Mutating a minibinder against a Chloroflexota antibiotic biosynthesis monooxygenase

The binder covered a largely hydrophobic surface made of helical residues, an adjoining loop and nearby strands. That surface belongs to an antibiotic biosynthesis monooxygenase from Chloroflexota, possibly just one domain of the protein. Every structure and binding outcome here was computed, and nothing was measured.

Target sequence: MPAYGCYVKFTTQPGQRDALVEHLLSAAAFIEKAAGCELYIINTSPTEPESVWVTEVWRSQEEHDASLTIEGAQAAIKQVLPLLAGSPEKIDVLPVGGKGLSLA

Starting binder, 68 residues: GKKLSKEEYKKIFKEEIKKNGFLIFYTEEQIEEILDSVDLEILEKFYEKMLENGNSWEVIKDFLIYVQ

The predicted pose of the binder on its target:
Amino acid sequence: MPAYGCYVKFTTQPGQRDALVEHLLSAAAFIEKAAGCELYIINTSPTEPESVWVTEVWRSQEEHDASLTIEGAQAAIKQVLPLLAGSPEKIDVLPVGGKGLSLA
Amino acid sequence: GKKLSKEEYKKIFKEEIKKNGFLIFYTEEQIEEILDSVDLEILEKFYEKMLENGNSWEVIKDFLIYVQ
Repeated sequence: MPAYGCYVKFTTQPGQRDALVEHLLSAAAFIEKAAGCELYIINTSPTEPESVWVTEVWRSQEEHDASLTIEGAQAAIKQVLPLLAGSPEKIDVLPVGGKGLSLA
Repeated sequence: GKKLSKEEYKKIFKEEIKKNGFLIFYTEEQIEEILDSVDLEILEKFYEKMLENGNSWEVIKDFLIYVQ
């Protein structure tokens, strides 16, 4: 099965960027317990003060999707939704290797 | 107006949820379960809001917050 990756962009309500970052960092600690997560990085933009990007790599897309159903995941999502100003954007990728990843 | 069945509303809401990018947060099975649990009256209320509002993203976001 190929590894799965994505880049997710969130756009927040004015003034809510740092609150979203805080919630995503809390979710990242929870995601460390999720099977198959290899990389989960929260980024802010140097030019867009309301943008937050997440860089993800998973051993499989199935494991990524299953993470949405683990205990606590939906409670975390409920905290994120009110902070958003628009549809999140996602770009799916197939990681093939590189420094910083241990892909089987 | 037109009266839609719960199944017709569920179909509309599934499409709008998918179109507006909420499958980043939910599996399709989770959405099915959420919609099954919602009274027809609530689906009608939010559907009417979608017809009035040119930005369905906000209405679907508010719906998902409300029903959970």

Each variant was built on the running best, initially the starting binder, and compared with it. Mutations always refer to the binder.

The first variant was p.Asn20Asp/p.Ile65Val. Asn20, in helix 1, hydrogen-bonded through its backbone to target Ser87, while Ile65, in helix 4, packed on target Leu81 and Pro82. Against the running best, predicted binding was equivalent. Both replacements kept those contacts, which probably explains the tolerance, although binder Phe25 and Lys61 each lost a hydrogen bond.

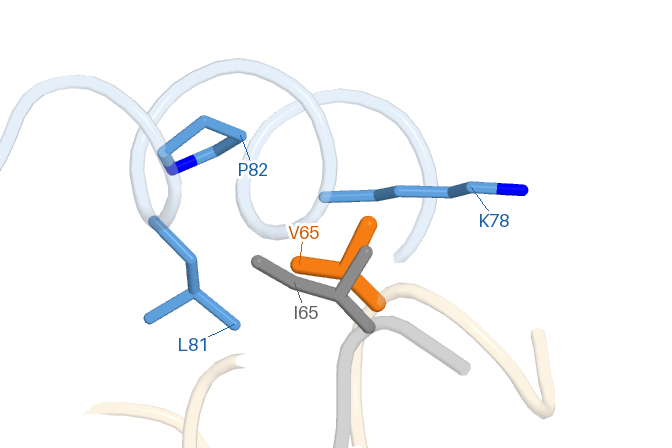
Position 65 in p.Ile65Val beside target Lys78, Leu81 and Pro82, with the old side chain gray, the new one orange and target residues blue. Each close-up shows one of several predicted models, with close polar atoms joined by dashes; a bond that most other predictions lack is treated as absent in the text.

Next came p.Lys61Arg, in helix 4. The lysine packed on target Leu81 and hydrogen-bonded to the backbone of Leu84. Basically, the mutation left modelled binding where it was. Arginine did both jobs, presumably because it also has a greasy stem and a donor at the tip.

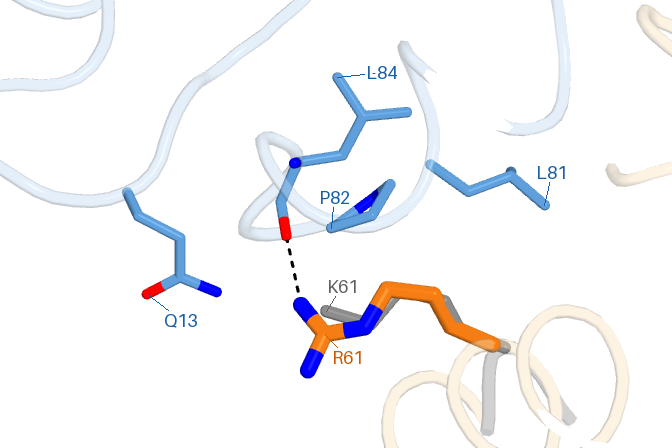
The p.Lys61Arg site with target Gln13, Leu81, Pro82 and Leu84.

With p.Asn20Glu, the residue whose backbone bonded to target Ser87 changed on its own. The predicted interaction was undisturbed. Glutamate kept that bond and added another to Ser87, which may have been worth little in competition with water.

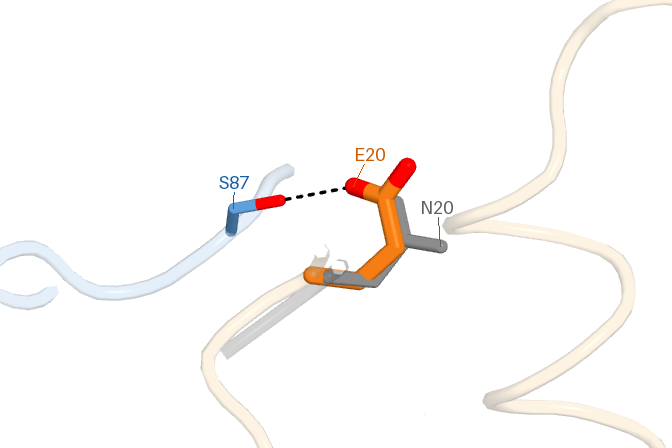
The p.Asn20Glu site with target Ser87.

In p.Phe25Lys/p.Lys61Arg, the arginine substitution at the Leu81 and Leu84 contact was joined by a loop mutation. Phe25 sat among target Phe10, Ile77, Val80, Leu81, Leu84 and Pro88, its backbone bonded to Gln74. Compared with the running best, computed binding was far weaker. No reliable bound arrangement emerged. Since Arg61 alone was tolerated, the likely cause was trading an aromatic ring for a charge in a hydrophobic pocket.

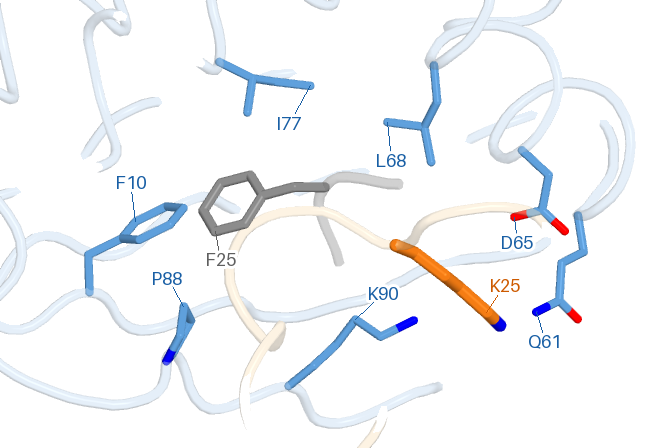
The p.Phe25Lys variant laid onto the earlier design's pose, with target residues including Phe10, Leu68, Ile77 and Pro88.

The neighbouring loop mutation p.Tyr26His replaced a ring that packed on target Gln74. This pushed predicted binding downward. Histidine hydrogen-bonded to Gln74 instead, which apparently did not make up for whatever tyrosine supplied.

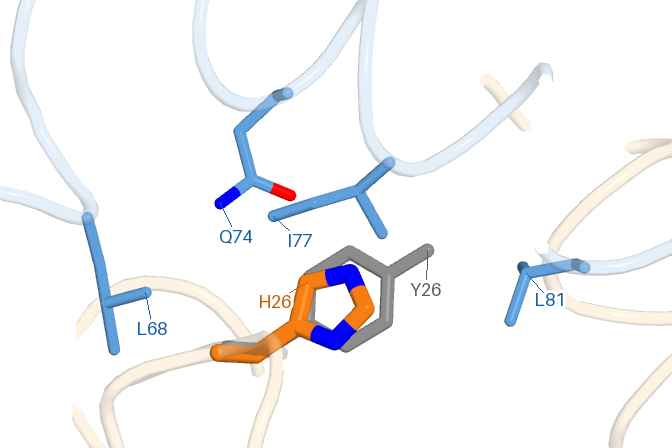
The p.Tyr26His site with target Leu68, Gln74, Ile77 and Leu81.

For p.Leu23Phe/p.Ile65Phe, the old residues were a loop leucine that grazed target Leu68 and the isoleucine on target Leu81 and Pro82. The pair undermined the modelled interaction. Phe23 found no lasting contact, Phe65 packed on target Lys78 and Pro82 but left Leu81, and binder Lys61 lost its hydrogen bond. A ring may fit poorly at 65, but neither mutation was tested alone.

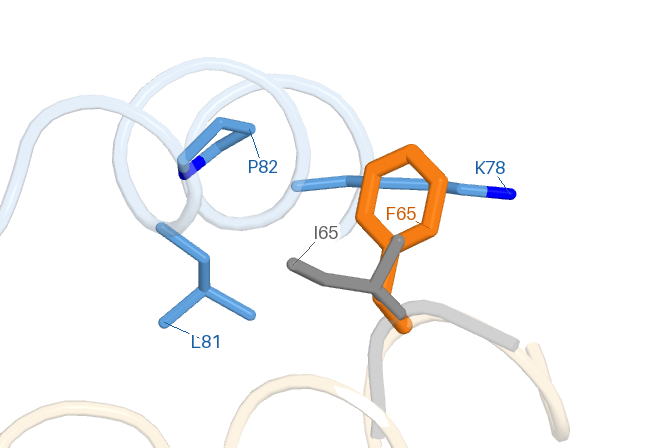
The p.Ile65Phe site with target Lys78, Leu81 and Pro82.

Then p.Ile24Val shortened a loop residue that packed on target Val8, Pro88 and Lys90. Versus the running best, predicted binding was stronger, and this variant took over. Valine kept Pro88 and Lys90 but not Val8, while binder Phe25 lost target Pro88 and binder Gln30 lost its bond to target Gln74. Those losses do not explain the gain; perhaps the smaller side chain let the loop settle more comfortably.

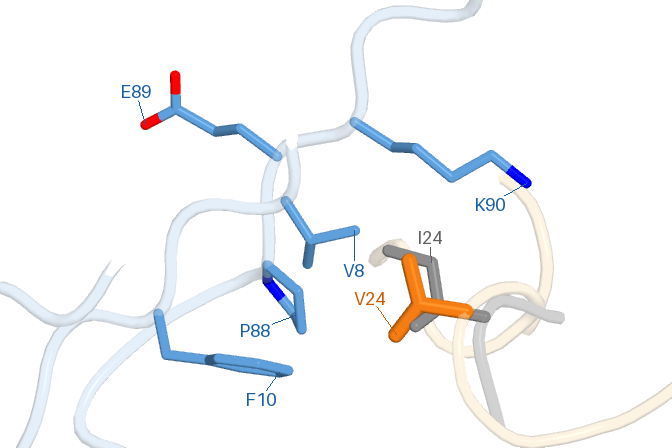
The p.Ile24Val site with target Val8, Phe10, Pro88, Glu89 and Lys90.

On the Val24 background, p.Trp57Ser/p.Gln68Glu changed a helix 4 tryptophan lying along target Leu84 to Pro88, and the final residue, whose backbone bonded to target Lys78. Together they lowered computed binding. Ser57 touched only Ser87, while Glu68 packed on Lys78 and formed a salt bridge with it. The lost ring surface plausibly outweighed the new charge pair.

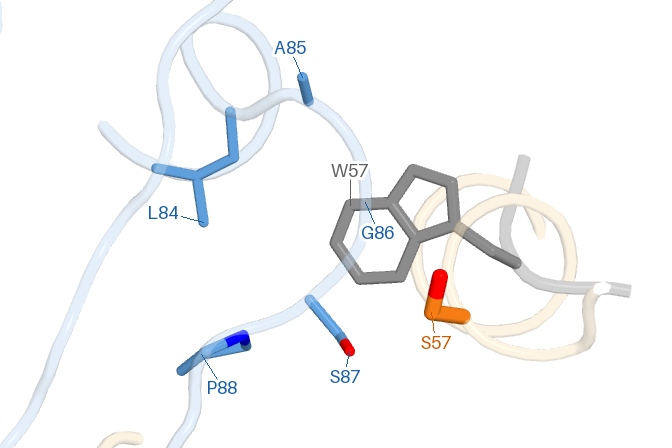
The p.Trp57Ser site with target Leu84, Ala85, Gly86, Ser87 and Pro88.

The variant p.Asn20Phe/p.Trp57Phe altered that same tryptophan along with the asparagine bonded to target Ser87. With these mutations the predicted interaction was reinforced, giving a new running best. Phe20 kept the backbone bond, Phe57 packed on target Ala85, Gly86 and Ser87, and binder Val24 reached target Val8. A smaller flat ring may suit this loop, though the credit cannot be divided between the two mutations.

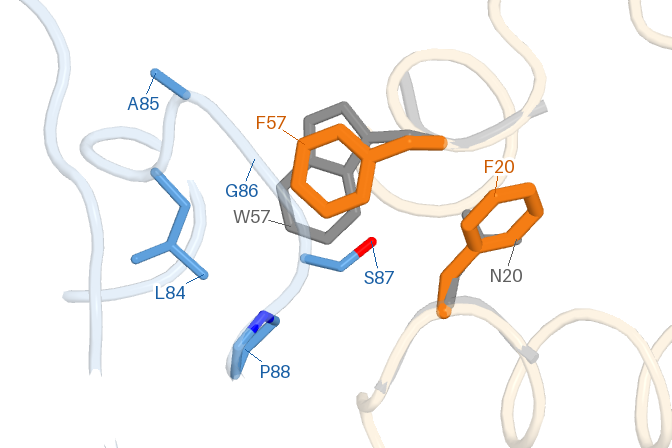
The p.Trp57Phe and p.Asn20Phe sites with target Leu84 through Pro88.

With Phe20, Val24 and Phe57 carried forward, p.Tyr26Lys replaced a tyrosine that now only brushed target Leu68, Gln74, Ile77 and Leu81. Relative to the running best, modelled binding was far weaker. Lysine made no persistent contact, and binder Thr27 came off target Leu68. Such light contacts hardly explain the drop, so tyrosine may have been supporting the binder's own loop.

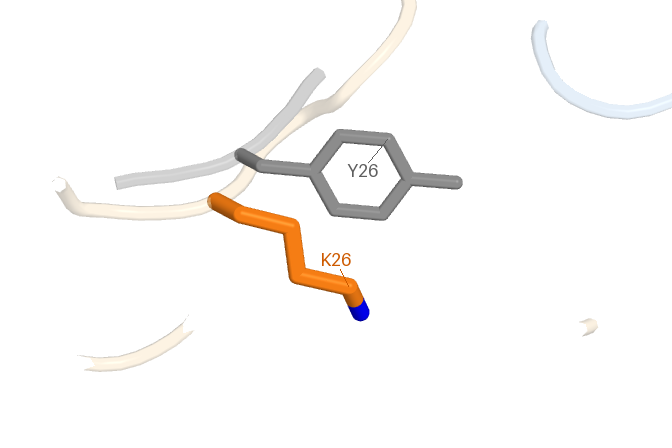
The p.Tyr26Lys site, with the old binder laid onto the new pose and no target residue close enough to draw.

In helix 3, p.Glu48Ser changed a residue with no regular target contact. Predicted binding essentially stayed put. Serine made no such contact either, as would be expected away from the interface.

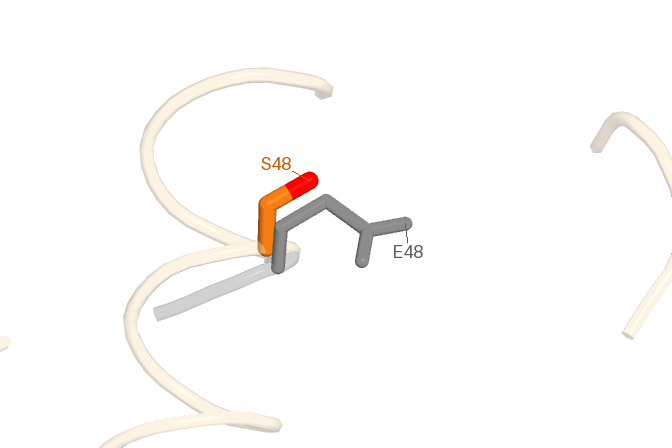
The p.Glu48Ser site, with no target residue close enough to draw.

The pair p.Phe22Tyr/p.Tyr26Phe added a hydroxyl to the loop ring on target Leu81 and removed one from the lightly touching tyrosine. The computed interaction was badly undermined. Tyr22 stayed on Leu81 and Phe26 packed on target Ala73 and Ile77, but binder Phe20 and Phe25 lost their backbone bonds to the target and Val24 left target Val8. The binder seemed to have shifted, and either mutation could have been responsible.

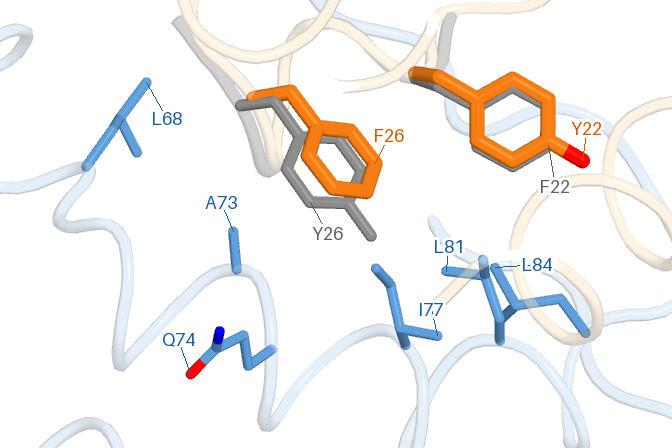
The p.Tyr26Phe and p.Phe22Tyr sites with target Leu68, Ala73, Gln74, Ile77, Leu81 and Leu84.

Next, p.Phe22Gly removed the ring that rested on target Leu81. Set against the running best, predicted binding was weaker. Glycine held no contact, and although binder Phe20 now packed on Leu81, that apparently did not offset the lost side chain or a floppier loop.

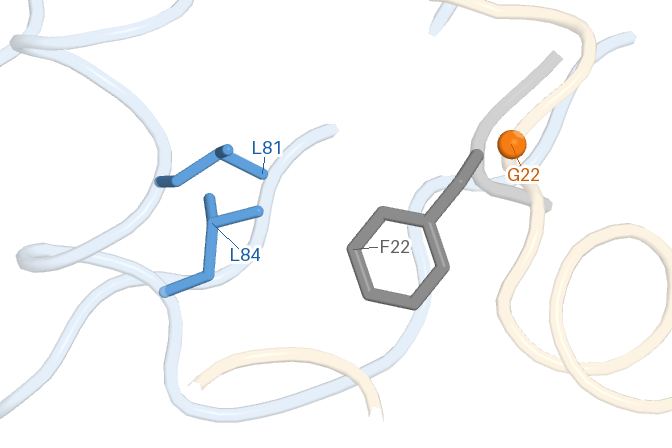
The p.Phe22Gly site with target Leu81 and Leu84.

In p.Gly21Phe/p.Glu58Gln, the loop glycine had only skimmed target Pro88, and the helix 4 glutamate had skimmed target Gln13, Leu84 and Ala85. The combination sent modelled binding downward. Phe21 packed on target Pro88 and Lys90, while Gln58 had no stable contact. The added packing does not explain the decline; the turn may need glycine's flexibility, or Glu58's charge may matter.

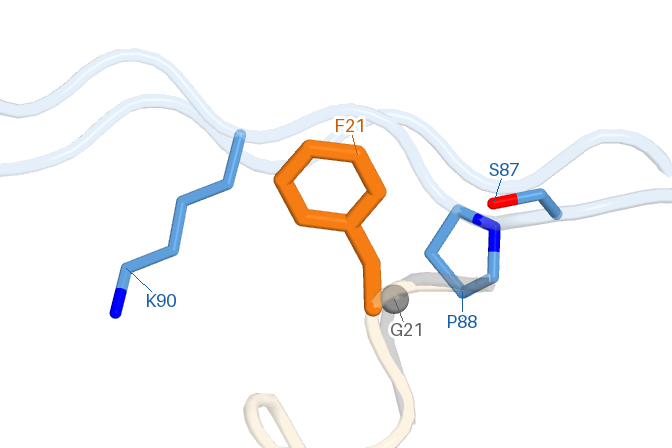
The p.Gly21Phe site with target Ser87, Pro88 and Lys90.

The variant p.Gln30Pro/p.Asn53Ser changed a helix 2 glutamine that bonded to the backbone of target Leu68 and packed on Thr69, plus a loop asparagine with no consistent contact. These mutations severely undermined the predicted interaction. Neither new residue engaged the target, binder Thr27 left Leu68, and binder Phe25 lost its bond to target Gln74. Proline is the likelier cause, since it cannot donate a hydrogen bond and can distort a helix, but it was not isolated.

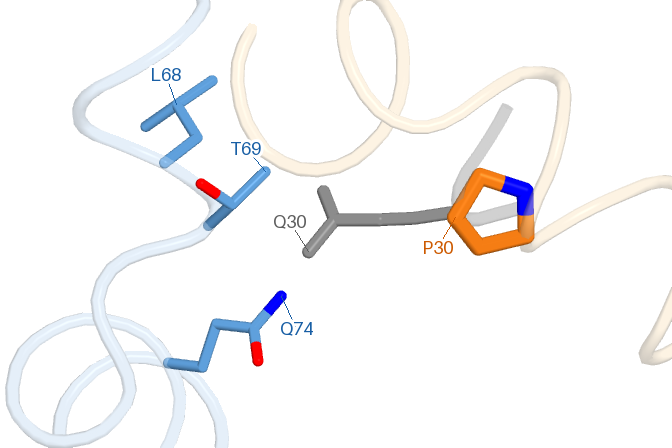
The p.Gln30Pro site with target Leu68, Thr69 and Gln74.

In helix 4, p.Phe57Leu/p.Ile65Leu replaced the ring on target Ala85, Gly86 and Ser87 and the isoleucine on target Leu81 and Pro82. Against the running best, computed binding was far weaker. Leu57 touched only Gly86, while Leu65 kept its partners and added target Lys78. Binder Val24 lost target Val8, and Phe25 lost its backbone bond. Poorer coverage of the target loop is a plausible reason, though Leu65 may have contributed.

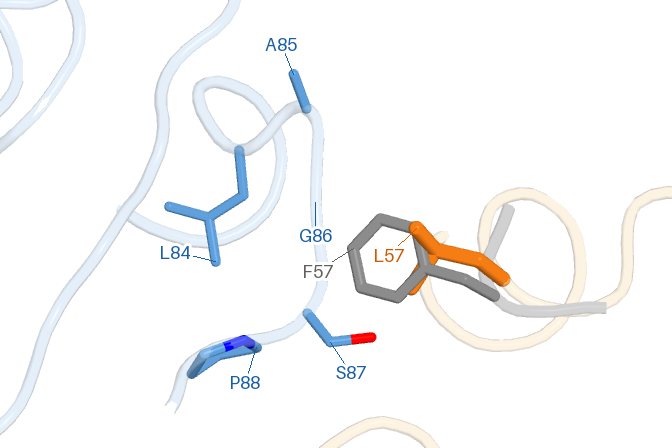
The p.Phe57Leu site with target Leu84 through Pro88.

On this background p.Lys61Arg was tried again, with lysine still on target Leu81 and bonded to the Leu84 backbone. Basically, it moved predicted binding nowhere. Arginine reproduced both contacts, again suggesting that either residue serves here.

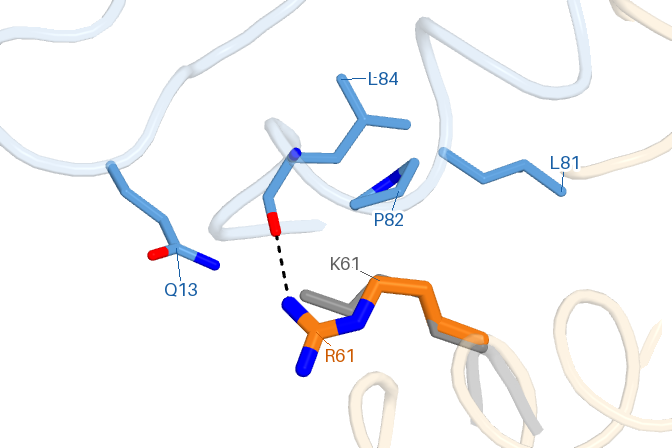
The p.Lys61Arg site with target Gln13, Leu81, Pro82 and Leu84.

The mutation p.Glu52Leu changed a helix 3 residue that had no sustained target contact. The modelled interaction was undisturbed. Leucine also stayed clear of the target, so its hydrophobic surface presumably had nothing to offer binding.

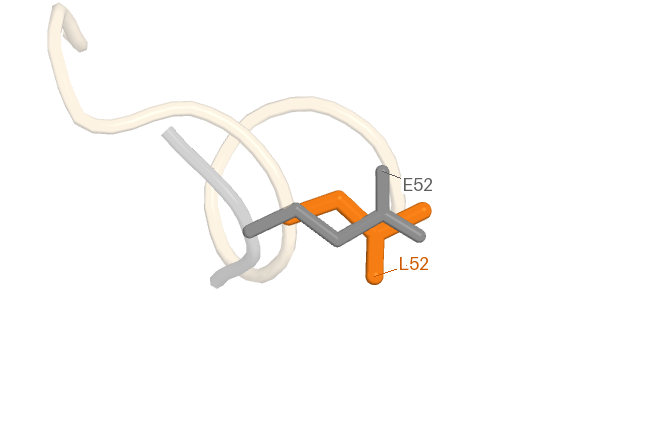
The p.Glu52Leu site, with no target residue close enough to draw.

The best design overall was p.Asn20Phe/p.Ile24Val/p.Trp57Phe, which had a confidently modelled interface and was predicted to bind better than the start.

Final binder: GKKLSKEEYKKIFKEEIKKFGFLVFYTEEQIEEILDSVDLEILEKFYEKMLENGNSFEVIKDFLIYVQ

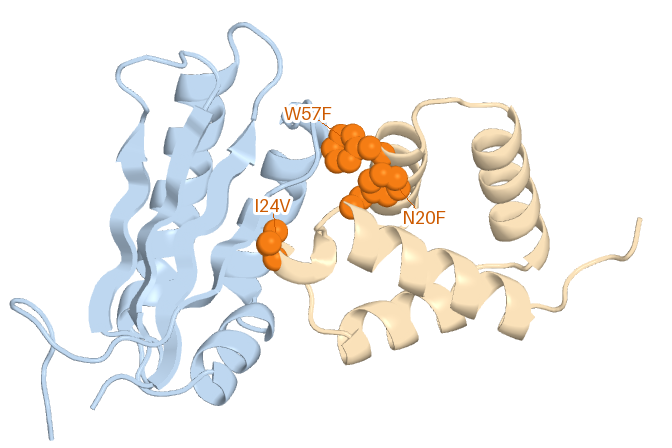
The whole final complex, with the target pale blue, the binder pale orange and the side chains that differ from the start as orange spheres.

So what does this target want? The predictions favored a hydrophobic binder loop, with Phe25 in the pocket formed by target Phe10, Ile77, Val80, Leu81 and Leu84, Phe22 on target Leu81, and valine rather than isoleucine at 24, beside target Pro88 and Lys90. Tyrosine was preferred at 26 despite its light contact. Around that core, the favored design had an aromatic ring at 57 against target Ala85 to Ser87, lysine or arginine at 61 for the target Leu84 backbone, a beta-branched residue at 65 on target Leu81 and Pro82, and Gln30 bonded to the target Leu68 backbone. Position 20 kept its backbone bond to target Ser87 with varied side chains, while the changes at 48 and 52 made no evident difference.

The predictions argued against a charge at 25, glycine at 22 and replacing Tyr26. Less certainly, since these came in pairs, they disfavored non-aromatic residues at 57, proline at 30 and bulk at 21 or 65. Extra contacts alone were a poor guide to predicted binding.